User: A tryptophan on a strand of bacterial dTDP-4-dehydrorhamnose 3,5-epimerase sits in the site this 91-residue minibinder covers. How do the two proteins meet?

Target: MKIENTPLEGAFVLIPRIYSDERGFLMESYRKDVLKRELGIDLEFVQDIHSRSVKNTLRGLHFQWDPLMGKLMRVTVGSAFLMAVDIRKDSPTLGRWFGLEASAENHKQVWAPAGFARGFCALTEVAEVQYKCTGIYNPACESGLRWDDPEIGIQWPVAEPLLSDKDSNAQTLAQWLARPESDYFKL

Starting binder: RSEAEAEEAFQEAFRRVSRRFTVILYNDADDFRFRSRDDDDGEEFVLTAETSSGREYPLYLRPDDDDDDEDEEREAVRELERAFRAFFRSR

The predicted pose of the binder on its target:
Amino acid sequence: MKIENTPLEGAFVLIPRIYSDERGFLMESYRKDVLKRELGIDLEFVQDIHSRSVKNTLRGLHFQWDPLMGKLMRVTVGSAFLMAVDIRKDSPTLGRWFGLEASAENHKQVWAPAGFARGFCALTEVAEVQYKCTGIYNPACESGLRWDDPEIGIQWPVAEPLLSDKDSNAQTLAQWLARPESDYFKL
Amino acid sequence: RSEAEAEEAFQEAFRRVSRRFTVILYNDADDFRFRSRDDDDGEEFVLTAETSSGREYPLYLRPDDDDDDEDEEREAVRELERAFRAFFRSR
Repeated sequence: MKIENTPLEGAFVLIPRIYSDERGFLMESYRKDVLKRELGIDLEFVQDIHSRSVKNTLRGLHFQWDPLMGKLMRVTVGSAFLMAVDIRKDSPTLGRWFGLEASAENHKQVWAPAGFARGFCALTEVAEVQYKCTGIYNPACESGLRWDDPEIGIQWPVAEPLLSDKDSNAQTLAQWLARPESDYFKL
Repeated sequence: RSEAEAEEAFQEAFRRVSRRFTVILYNDADDFRFRSRDDDDGEEFVLTAETSSGREYPLYLRPDDDDDDEDEEREAVRELERAFRAFFRSR
């Protein structure tokens, strides 16, 4: 497994080793011992989520503050832009983002720990995104940020995304930071 | 041309380069730049993306084959830069 740094401390790109022959390929899509040894991630992944989206679907930005939730994201069908925003108070990169193309062909994965808001958009007619979570979903303690918050300034590779009502009406980063729950994500 | 055509051209170039590179978009750049940096050992090629502030992030190039792949990779990166400028400037 290859590990690549991102501009946001604590978030990483993971590229599994691929074993290929004329029948196809095999990869270890997740290894707890490797994540602990290479990244110091000593967290249990307790919930897996799978989504299927049509082209230009945008999901995000999502986060959960209790329990804290990190996400290891990958694309199993098609291609998607995977991204994360740093929402950790007192972080030198608060409000900054990064994103990359991940696909069934390049096998890239994104680790975004607790303290990041995560999202993606589908770049192919169908994209299936799977992610492993370090916390079980708690609807009382999850929230989101609007995809087009001008203070964040995300350069999405999709001009006219398909959004849920919830995602299209999400709060801004400034609004979230004014809430006492935002103190769950401090550096 | 049209925003839809520029979008599709960017998405296609982005996917094509991402087969062999990790291309990170991030908010320190109004634009992004690619810079080739040869490794002294000659076993890896390091291409860096540079922000307008001068901060660099390595894009790791691993030559699996001969020199022809290197030229194709550089051309693909230049094509991505052109498509990026066309799409994001049209917005």

Advisor: The binder's first strand runs along the target's Trp97, Phe98 and Gly99. Its first helix covers the target's Phe81 and, with the second helix, meets the loop around Pro157. All structures and binding effects here are model predictions, and experiments might show otherwise.

User: What do the binder changes Glu7→Arg and Phe14→Tyr do in round one?

Advisor: In the first helix, Glu7 hydrogen-bonds to the target's Ala159 backbone, and Phe14 rests against its Phe81, Leu100 and Glu101. The pair is predicted to weaken binding greatly. No reliable complex emerges, and either change could be responsible.

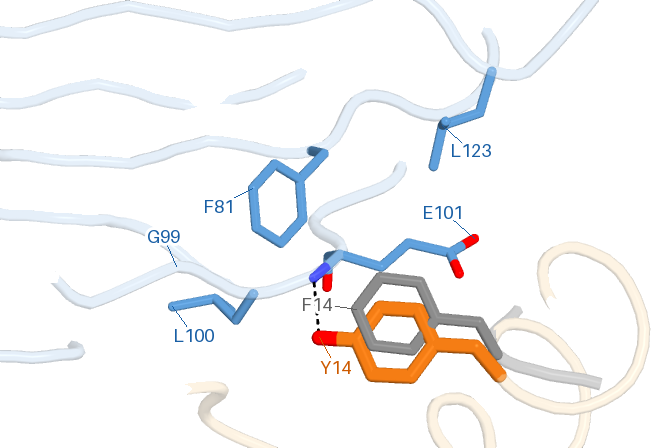
Phe14→Tyr near Phe81, Leu100 and Glu101, with the old side chain gray, the new one orange and target residues blue. Throughout, dashed lines are the polar contacts of just the one model drawn; the text counts only contacts that most of the models share.

User: And Phe87→Ala?

Advisor: This second-helix ring lies against the target's Pro157 and Ala159. The variant is a far poorer predicted binder, with no dependable placement. A methyl group probably cannot cover the loop as the ring does.

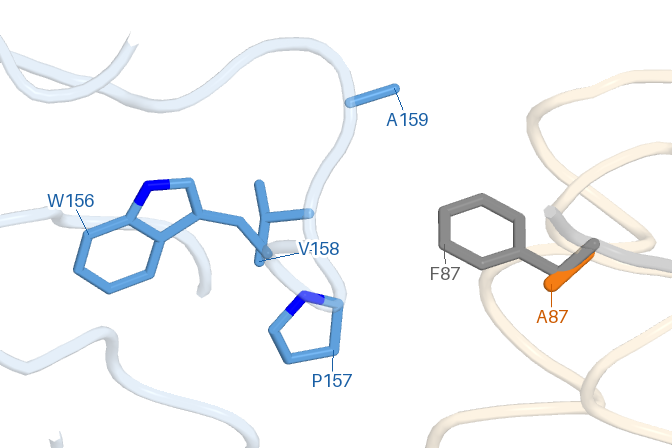
Phe87→Ala beside the target's Pro157 and Ala159.

User: What about Glu7→Lys with Thr22→Asp?

Advisor: Glu7 bonds to the target's Ala159, while Thr22, on the first strand, hydrogen-bonds to the target's Glu4. This design is predicted to bind much worse, and its position is uncertain. Aspartate might repel Glu4, though its effect is not isolated.

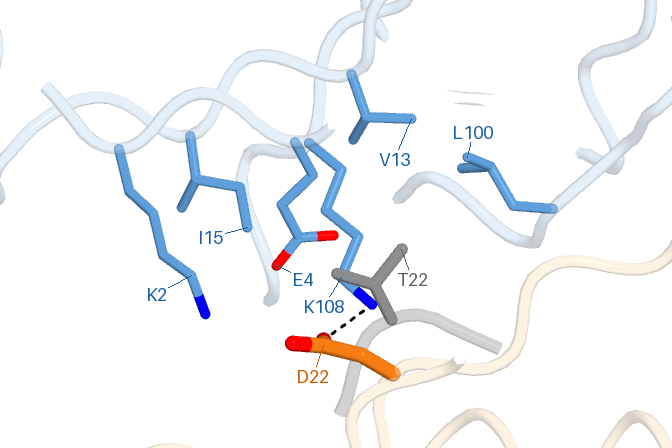
Thr22→Asp near the target's Lys2, Glu4 and Lys108.

User: How do Glu7→Asp and Val23→Ile fare?

Advisor: Glu7 holds that same backbone bond, and first-strand Val23 only grazes the target's Gly99, Leu100 and Glu101. Together the changes are predicted to diminish binding sharply, leaving no trustworthy structure. Aspartate may be too short, or isoleucine may crowd the strand.

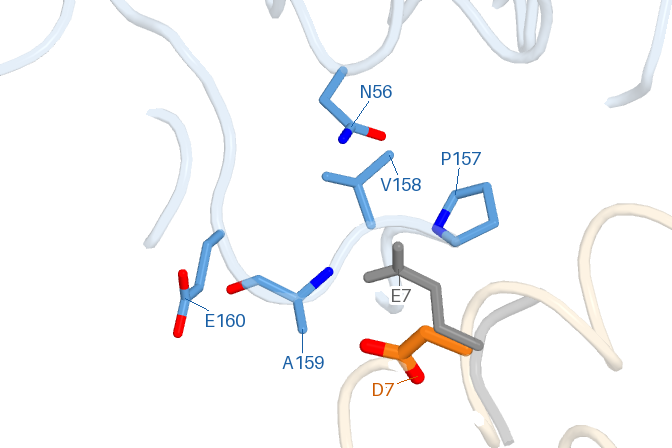
Glu7→Asp near the target's Val158, Ala159 and Glu160.

User: What happens with Phe10→Tyr and Phe21→Trp?

Advisor: First-helix Phe10 touches the target's Pro157, and first-strand Phe21 bonds through its backbone to the target's Lys108. Predicted binding is about the same, so the starting design stays. Both contacts persist, and the binder's Phe87 also reaches the target's Val158.

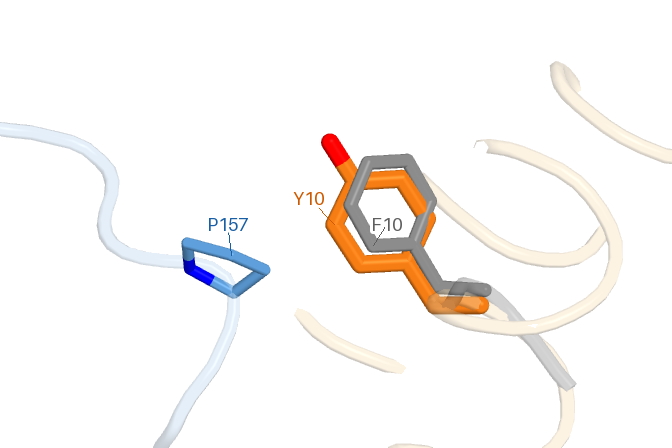
Phe10→Tyr beside the target's Pro157.

User: And Phe88→Leu?

Advisor: Phe88, in the second helix, leans on the target's Gln155 and Trp156. The variant is inferior by the score. Leucine keeps only Gln155, and although the binder's Arg91 gains a hydrogen bond there, the lost Trp156 contact may matter more.

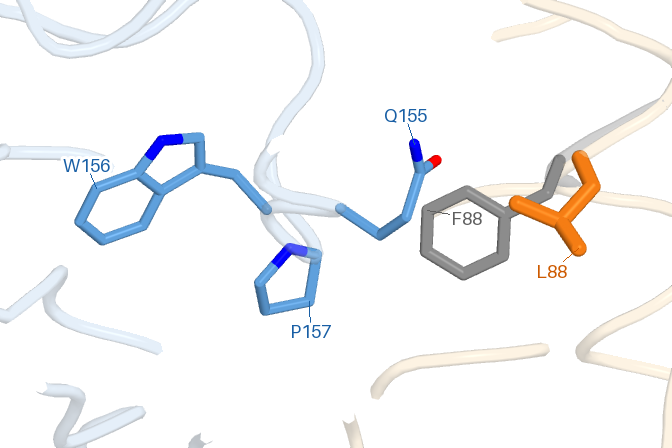
Phe88→Leu beside the target's Gln155 and Trp156.

User: What does Arg62→Lys do?

Advisor: Arg62, on the third strand, sits near the target's Lys2, another positive charge. The change is predicted to strengthen binding and is carried into the best design so far. Lys62 makes no lasting target contact, so reduced repulsion is a plausible reason, even though lysine is also positive.

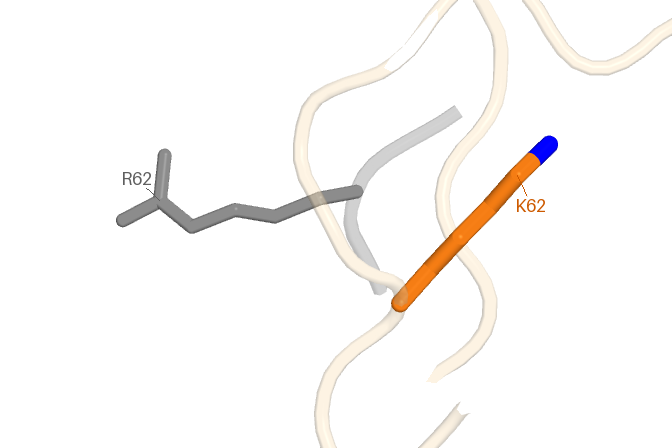
Arg62→Lys, with the old binder laid onto the new pose and no target residue close enough to draw.

User: On that design, what about Phe84→Leu?

Advisor: Second-helix Phe84 merely brushes the target's Gln155. The change is predicted to weaken binding greatly. Leucine has no stable target contact, but so small a loss explains little; perhaps the ring supports the binder's own fold.

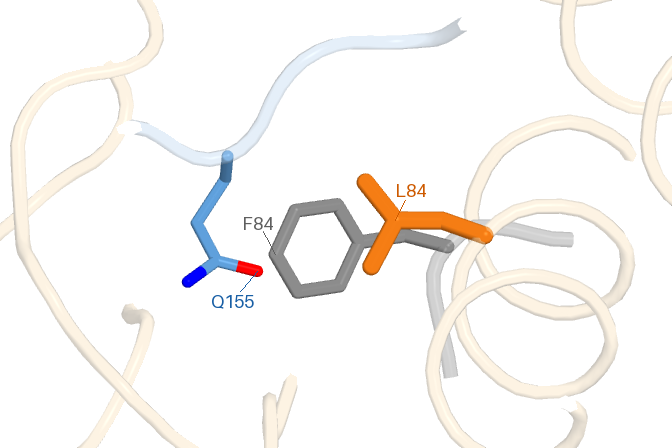
Phe84→Leu near the target's Gln155.

User: And Glu7→Gln?

Advisor: Glu7 bonds to the target's Ala159 backbone. Predicted binding is essentially unchanged, and glutamate stays. Glutamine keeps that bond, adds one to the target's Asn56 and touches its Val158, suggesting that reach and hydrogen bonding matter more here than negative charge.

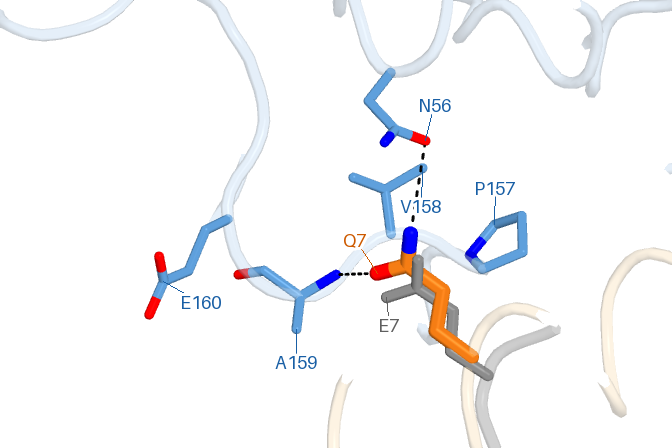
Glu7→Gln among the target's Asn56, Val158 and Ala159.

User: What follows from Phe10→Val with Ser18→Asn?

Advisor: Phe10 meets the target's Pro157. Ser18, in the same helix, touches the target's Glu101 and bonds through its backbone to Asn106 and Lys108. The result is a much poorer predicted binder with no settled placement. Lost ring contact or crowding around position 18 could each contribute.

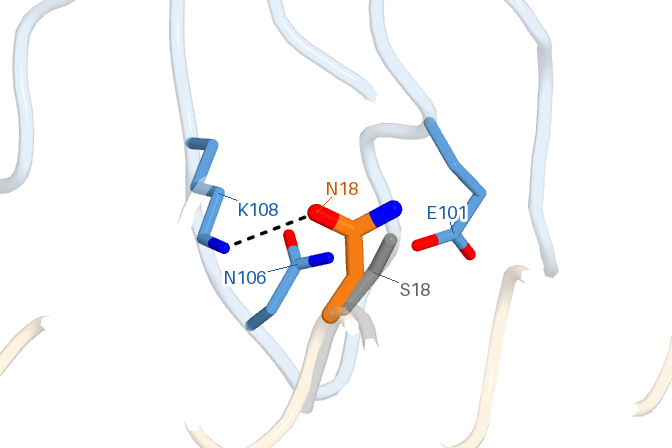
Ser18→Asn near the target's Glu101, Asn106 and Lys108.

User: And Phe10→Tyr alone?

Advisor: The original ring again lies on the target's Pro157. This variant is predicted to bind far worse. Tyrosine keeps the contact, and the binder's Gln11 gains a bond to the target's Lys55. The contacts explain neither the drop nor why tyrosine is tolerated alongside the binder's Trp21 and Arg62 in round five.

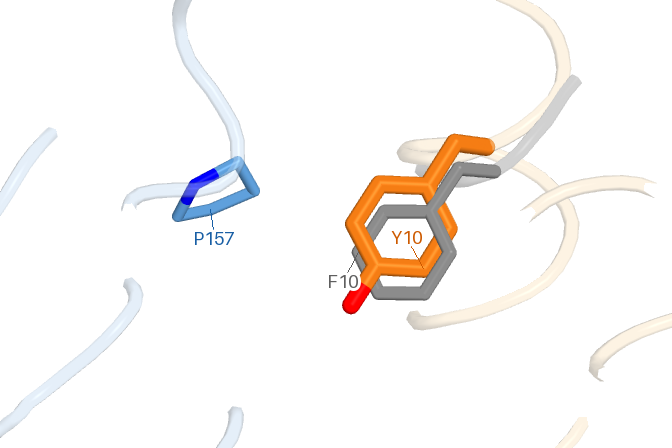
Phe10→Tyr against the target's Pro157.

User: How about Leu25→Ala and Asn27→Arg?

Advisor: First-strand Leu25 nestles against the target's Phe81 and Trp97 and pairs backbones with Gly99. Asn27, in the following loop, touches the target's Arg96 and Trp97 and bonds to the Trp97 and Ile152 backbones. The pair is predicted to diminish binding severely, with no reliable complex. Alanine likely removes hydrophobic contact, while arginine may repel Arg96.

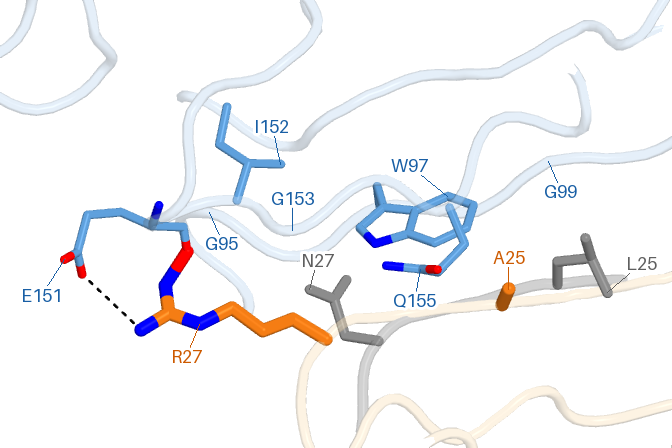
Leu25→Ala and Asn27→Arg near the target's Trp97, Gly99 and Ile152.

User: And Asn27→Val with Phe87→Leu?

Advisor: Asn27 makes those backbone bonds, and Phe87 covers the target's Pro157 and Ala159. This design is far inferior by the score and cannot be placed confidently. Valine's side chain cannot hydrogen-bond and leucine is smaller than phenylalanine, so either might be the cause.

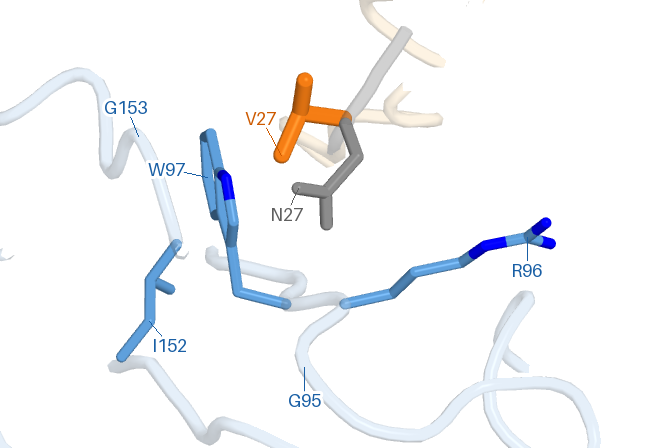
Asn27→Val near the target's Arg96, Trp97 and Ile152.

User: What do Tyr26→Thr and Tyr57→Phe do?

Advisor: First-strand Tyr26 rests on the target's Pro7 and Phe98, while third-strand Tyr57 has no persistent target contact at this stage. The pair is predicted to boost binding greatly, and both changes are kept. Thr26 retains those partners and bonds to the target's Trp97 backbone, and Phe57 settles against Trp97 and Gln155. The binder's Phe32 and Arg33 also reach the target's Asn5. Less bulk at 26 and a less polar ring at 57 may allow a closer fit, but their contributions cannot be separated.

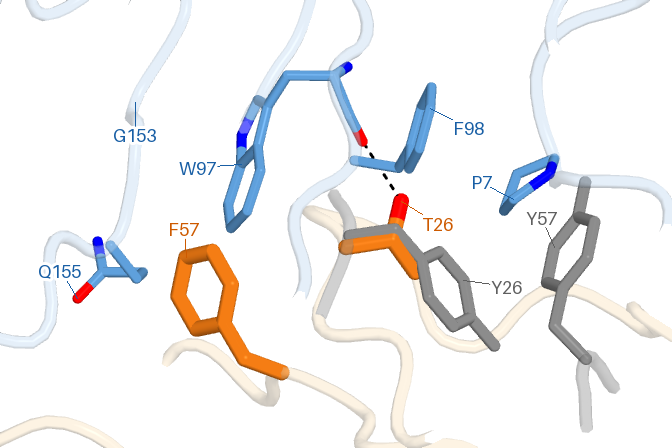
Tyr26→Thr and Tyr57→Phe around the target's Pro7, Trp97, Phe98 and Gln155.

User: What about Phe10→Trp with Phe32→His?

Advisor: Phe10 touches the target's Pro157, and Phe32, in a binder loop, covers the target's Asn5, Thr6 and Pro7. The variant is predicted to bind much worse than the best design so far. Trp10 keeps its contact, but His32 disengages, and the binder's Asp30 loses a salt bridge to the target's Arg96. Polar histidine may anchor the loop poorly, though tryptophan could also contribute.

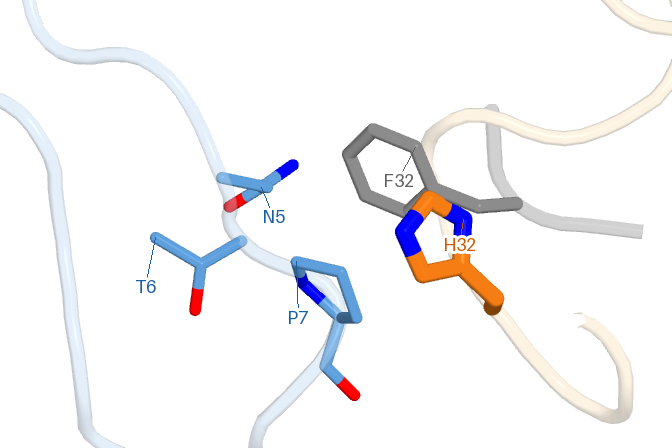
Phe32→His near the target's Asn5, Thr6 and Pro7.

User: And Phe32→Leu with Phe88→Leu?

Advisor: Phe32 covers that same stretch, and Phe88 touches the target's Gln155. These changes are predicted to weaken binding greatly. Leu32 loses hold, Leu88 only skims Gln155, and the binder's Arg33 and Arg35 lose contacts with the target's Asn5. This again suggests a loosened loop, although Phe88→Leu is itself unfavorable in round six.

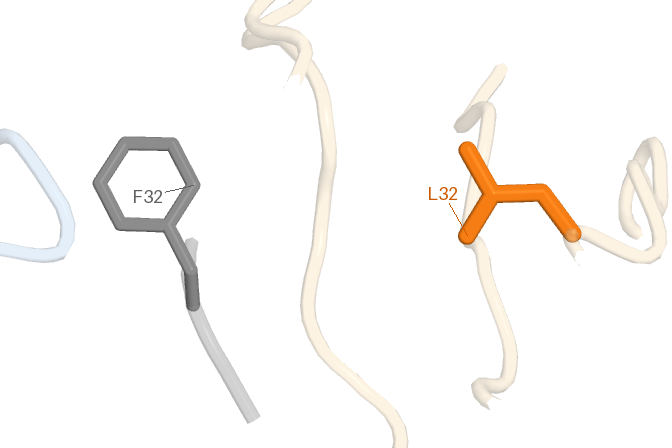
Phe32→Leu, with the old binder laid onto the new pose and no target residue near enough to show.

User: What happens with Leu25→Phe and Phe88→Leu?

Advisor: Leu25 now touches the target's Phe81, Trp97 and Gln155, and Phe88 also meets Gln155. This design is a better predicted binder, and both changes are kept. Phe25 preserves those contacts and the backbone pairing with the target's Gly99. Leu88 touches Gln155, to which the binder's Arg91 gains a bond. A ring at 25 may fill the aromatic patch better, but neither change is tested alone on this design.

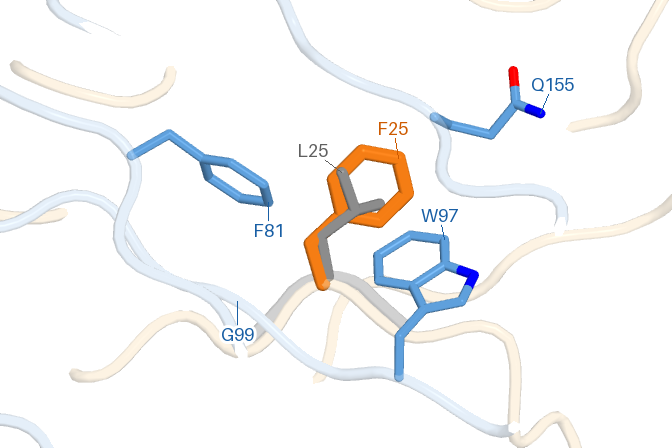
Leu25→Phe among the target's Phe81, Trp97, Gly99 and Gln155.

User: Which design is best overall?

Advisor: The one carrying Leu25→Phe, Tyr26→Thr, Tyr57→Phe, Arg62→Lys and Phe88→Leu. It is predicted to bind far better than the start, with a confidently modelled interface.

Final binder: RSEAEAEEAFQEAFRRVSRRFTVIFTNDADDFRFRSRDDDDGEEFVLTAETSSGREFPLYLKPDDDDDDEDEEREAVRELERAFRAFLRSR

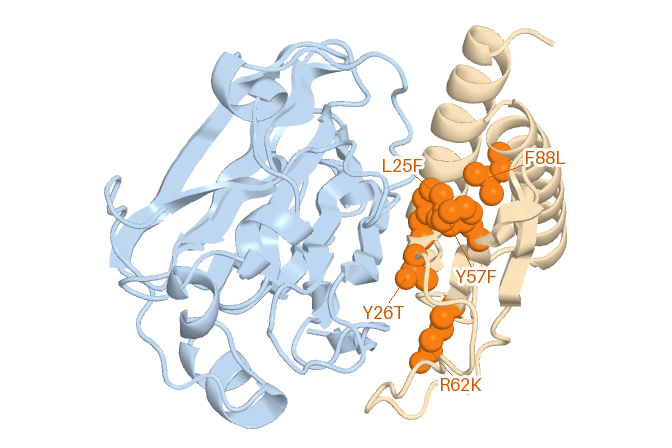
The final complex, with the target pale blue, the binder pale orange and the changed side chains as orange spheres.

User: What does this target want from a binder?

Advisor: The predictions favor a strand paired with the target's Gly99, with hydrophobic rings at binder positions 25 and 57 against the target's Trp97. Small polar side chains at 26 and 27 bond to the nearby target backbone.

They also favor binder phenylalanines at 10 and 87 on the target's Pro157, at 14 on its Phe81, at 32 on its Asn5 to Pro7, and at 84 despite little contact. Binder position 7 suits glutamate or glutamine, and 62 suits lysine, which in the final model forms a salt bridge with the target's Glu4.

The predictions argue against shrinking the binder's Phe84 or Phe87, and against Phe88→Leu or Phe10→Tyr alone. Less certainly, because the changes come in pairs, they disfavor a positive or shorter side chain at 7, alanine at 25, and replacing the binder's Asn27 or Phe32.